Interviewer: The target is a phosphoesterase from Bacillota: MRIGVVSDSHGRMDFLRDAVKEMREIDLLLHAGDHYKDALDLAKELTIPVYAVAGNCDWHVNGPDEEVIEVAGRKILLTHGHSYNVKSGNDRLIEKIKKGNYDLIVYGHTHIPEVLPVGSAFIFNPGSIAKPRRGNTRTYGIVELKNYGLQPYIKEISG

The starting binder is this minibinder: QDPRRFARLTQFLFEYVFRRRSSSPETIERAYRAMRRRFPEATDAENRRALRWLLRVLRKLAQ

Designer: Nothing here was measured; all structures and outcomes are computed predictions.

Interviewer: Would T10V likely compromise the binder's hold on the target?

Designer: Yes, the predicted hold is far weaker. Both residues touch the target's P49, and the binder's W53 even gains contacts, so the contacts don't explain the loss.

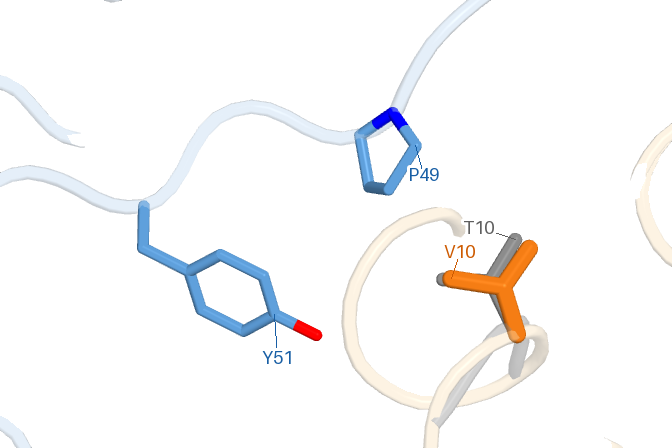
T10V beside target P49 and Y51, with the old side chain gray, the new one orange and target residues blue. Only one of the repeated predictions is pictured each time, with dashes for its possible hydrogen bonds; the text counts only contacts that most of the models share.

Interviewer: Give a verdict on A7I: tighter, looser or the same?

Designer: Much looser, as modelled. In the binder's first helix, A7 lies against the target's Y51 and makes a backbone hydrogen bond to it. Isoleucine touches target V50 and Y51 but loses that bond, perhaps because its bulk prevents a close approach.

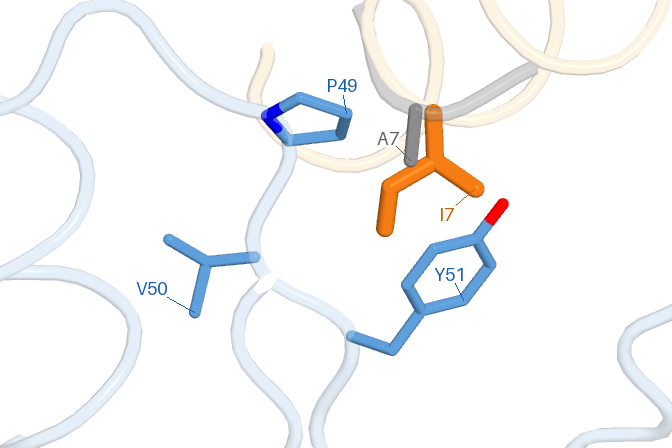
A7I with target P49, V50 and Y51.

Interviewer: Does A7W impair binding?

Designer: Yes, predicted binding is severely impaired. Where alanine sits snugly against target Y51, tryptophan yields no reliable bound arrangement. That again suggests little room.

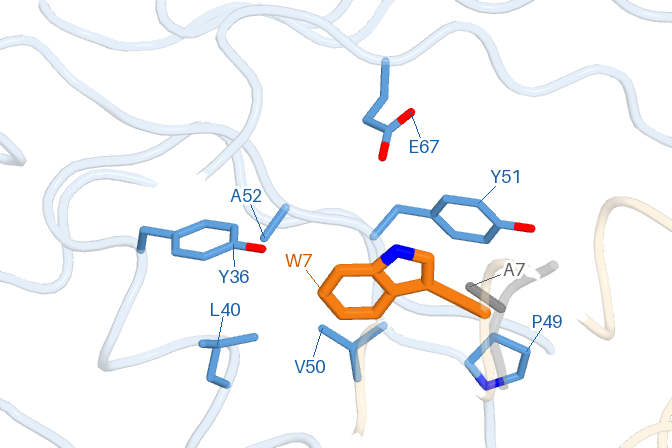
A7W amid target residues including P49, V50 and Y51.

Interviewer: Does K60E retain less affinity than the template, meaning the best design so far?

Designer: Yes, it is predicted to retain less. In the third helix, K60 forms a salt bridge with target D27 and a hydrogen bond to the backbone of target E25. Glutamate loses both and puts a negative charge near D27, probably causing repulsion.

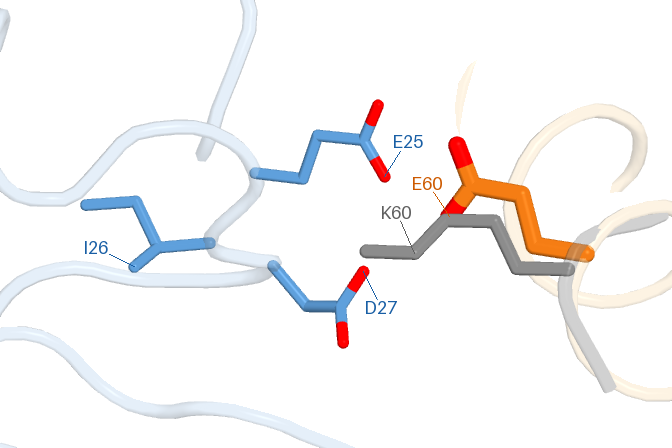
K60E with target E25, I26 and D27.

Interviewer: Does F6Y retain, exceed or fall short of the template's binding?

Designer: It exceeds it in the prediction and becomes the template. The ring still rests against the target's T47, I48 and P49, while the new hydroxyl bonds to the T47 backbone. That may help here, although the binder's R8 loses its salt bridge with target E67.

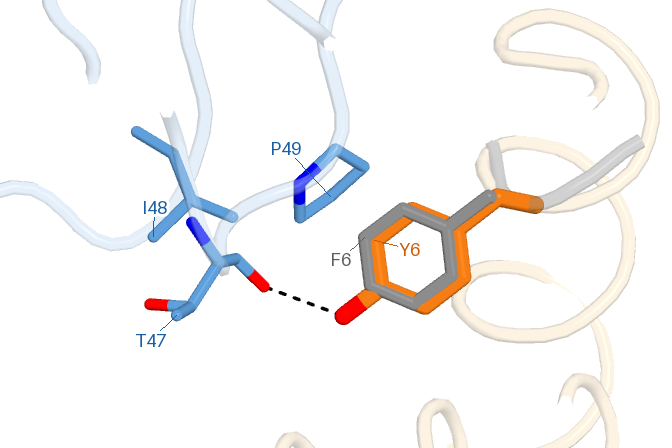
F6Y with target T47, I48 and P49.

Interviewer: Would F18H likely compromise the hold?

Designer: Yes, it probably loosens. Both rings touch target A72, but the more polar histidine may suit that methyl group less well. The binder's K60 also loses its bond to the target's E25 backbone.

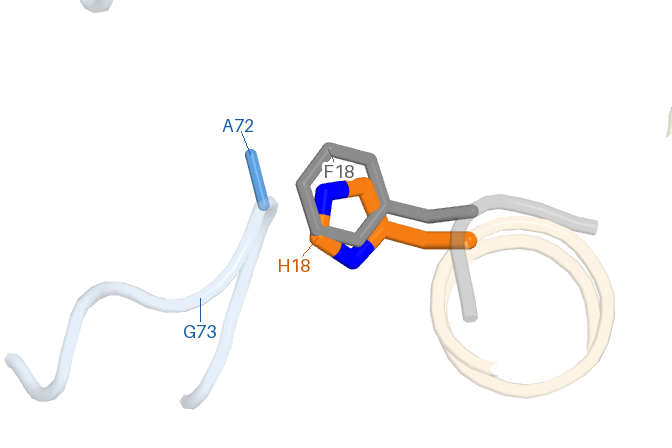
F18H with target A72 and G73.

Interviewer: Your verdict on R56F?

Designer: Far looser, in the prediction. Arginine only grazes target I48, and phenylalanine only grazes target D27. Contacts shift along the first helix, where the binder's R4 loses target P64 and its salt bridge with E67, but gains L40. The local contacts leave so large a drop unexplained.

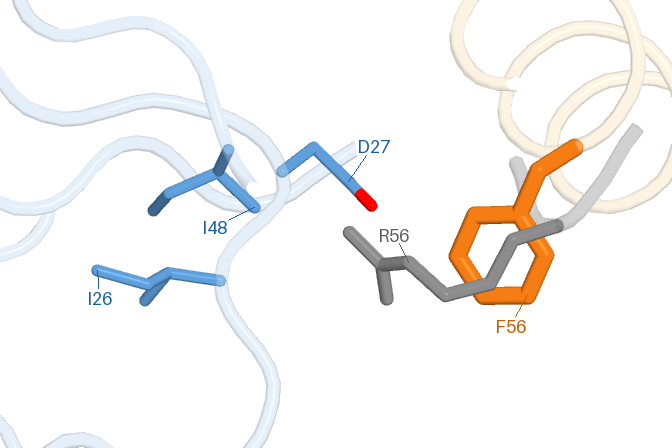
R56F with target I26, D27 and I48.

Interviewer: Does Q11T impair binding?

Designer: No, predicted binding improves, and this becomes the template. Glutamine hydrogen-bonds to target Y51 and the E70 backbone. Threonine keeps only the Y51 bond but also nestles against that residue. The binder's R8, E15 and R19 gain contacts with target Y51, G73 and E70 respectively, while its Y6 and K60 lose some. The shorter side chain may let the helix settle better.

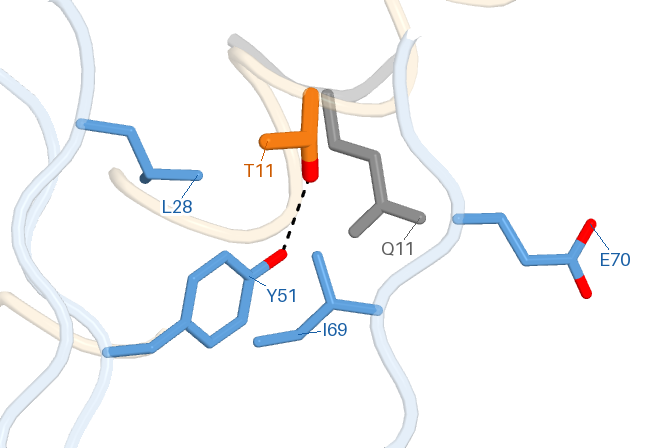
Q11T with target L28, Y51, I69 and E70.

Interviewer: Does E15K retain less affinity than the template?

Designer: Yes, far less is predicted. E15 touches target V71 and hydrogen-bonds to the backbone of the A72 and G73 loop. Lysine merely touches target E70. A carboxylate can accept bonds from backbone NH groups and lysine cannot, which probably matters.

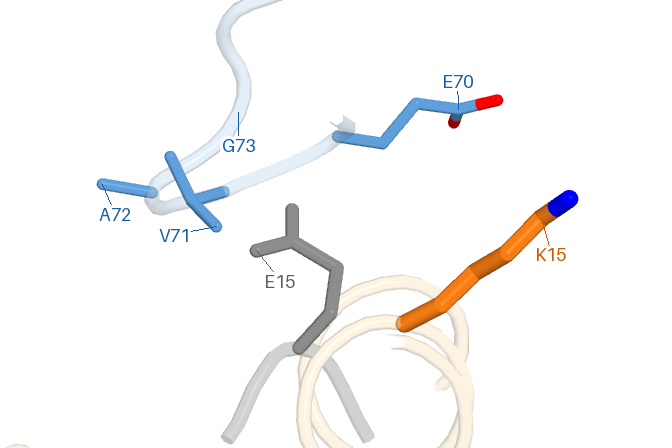
E15K with target E70, V71, A72 and G73.

Interviewer: Does R49L retain, exceed or fall short of the template's binding?

Designer: It roughly retains it, as computed, so the template stays. Leucine keeps arginine's contact with target T47 but drops the hydrogen bonds to the L46 and T47 backbone. Those bonds apparently contribute little.

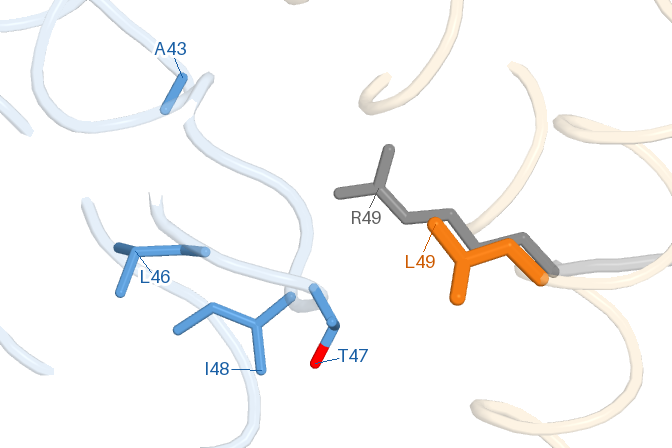
R49L with target A43, L46, T47 and I48.

Interviewer: Would T10S/E26R likely compromise the hold?

Designer: Unlikely; the predicted hold tightens, and both mutations enter the template. Serine touches target P49 as threonine does, and neither residue at binder position 26, in the second helix, has a lasting target contact. The binder's Y6 regains target T47 and I48, while its W53 loses I48. Since the mutations come together, neither can take the credit.

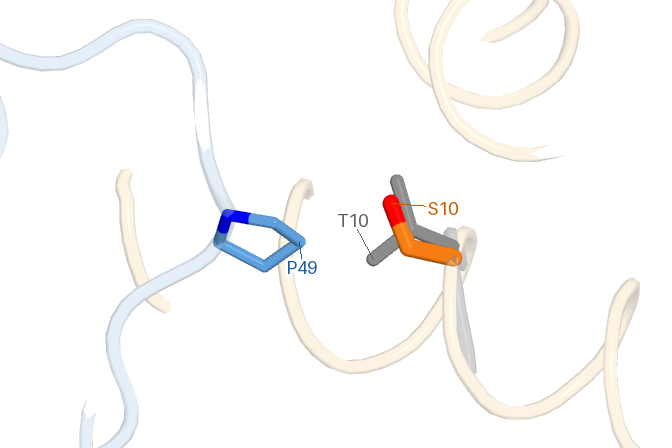
T10S with target P49.

Interviewer: And Y6F: tighter, looser or the same?

Designer: About the same, as modelled, so tyrosine stays. Phenylalanine loses the bond to the target's T47 backbone but still covers T47, I48 and P49. The ring seems sufficient in this template, so the hydroxyl's earlier advantage may depend on context.

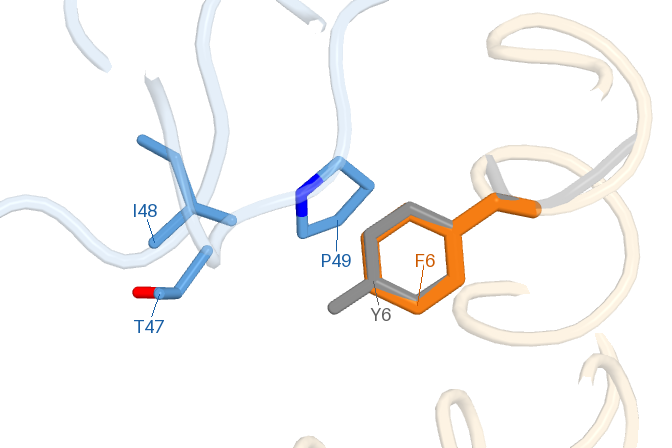
Y6F with target T47, I48 and P49.

Interviewer: Does E15I impair binding?

Designer: Yes, heavily, in the prediction. Isoleucine keeps the contact with target E70 but loses V71 and the bonds to the A72 and G73 backbone. A hydrocarbon side chain has no way to make those bonds.

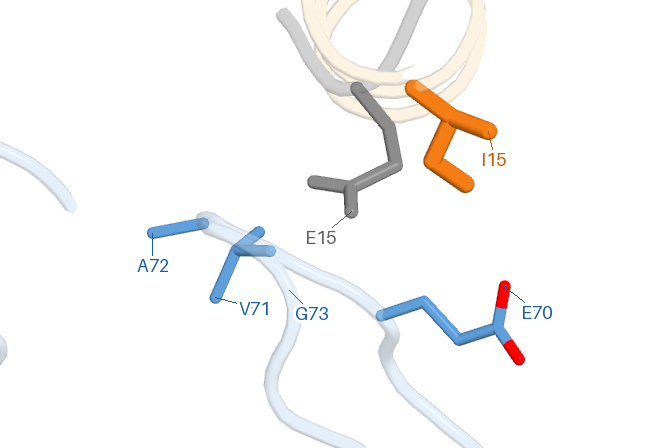
E15I with target E70, V71, A72 and G73.

Interviewer: Does A7V/K60Q retain less affinity than the template?

Designer: Yes, much less is expected. The template has A7 against target Y51 and K60 paired with target D27, whereas this variant has no trustworthy placement. Extra bulk at 7 and the lost charge at 60 are both plausible causes, but their effects can't be separated.

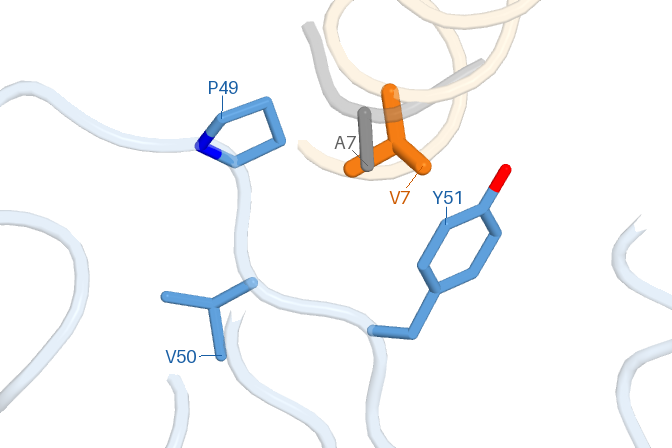
A7V with target P49, V50 and Y51.

Interviewer: Does E15R retain, exceed or fall short of the template's binding?

Designer: It is predicted to fall short, though less severely than lysine or isoleucine. Arginine touches only target E70, and the binder's W53 loses its packing with target D27. All three replacements give up the bonds to the target's A72 and G73 backbone, which points to those as the reason glutamate fits.

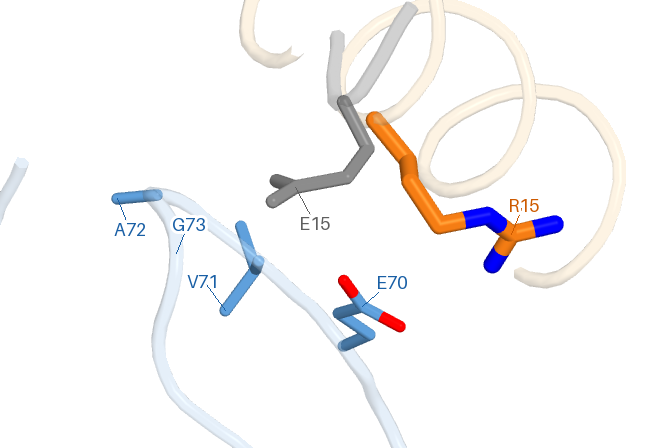
E15R with target E70, V71, A72 and G73.

Interviewer: Would F14L likely compromise the hold?

Designer: Unlikely; it probably stays about the same, and the template is unchanged. Phenylalanine spans target M1, V71 and A72, while leucine reaches only M1, and the binder's E15 ends up near the like-charged target E70. A smaller hydrophobic contact appears adequate.

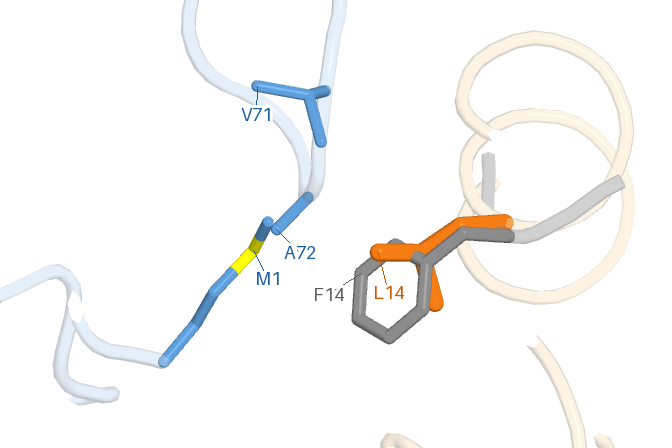
F14L with target M1, V71 and A72.

Interviewer: Which design is best overall?

Designer: The one carrying F6Y/T10S/Q11T/E26R, which has a confidently modelled interface and is predicted to bind far better than the start: QDPRRYARLSTFLFEYVFRRRSSSPRTIERAYRAMRRRFPEATDAENRRALRWLLRVLRKLAQ

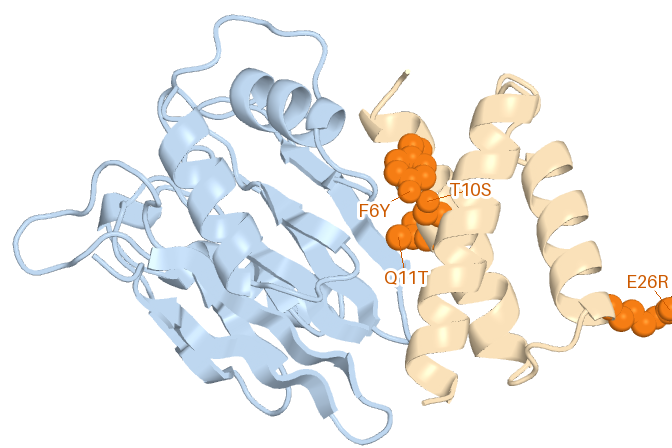
The final complex, with the target pale blue, the binder pale orange and side chains that differ from the start as orange spheres.

Interviewer: What does this target want from a binder?

Designer: The predictions favor a first helix lying close along the target's T47 to Y51 stretch and reaching its E70 to G73 segment. On that helix, they favor an aromatic ring at 6, alanine at 7, threonine at 11 against target Y51, and glutamate at 15 for the loop backbone. Position 14 takes phenylalanine or leucine, and 18 prefers phenylalanine to histidine. Serine at 10 is supported only together with arginine at 26.

On the third helix, the favored design keeps W53 against target M1, D27 and P49, though that tryptophan is never varied, and lysine at 60 opposite target D27. Position 49 tolerates leucine. The predictions argue against bulk at 7, valine at 10, positive or hydrophobic replacements at 15, phenylalanine at 56 and a negative charge at 60.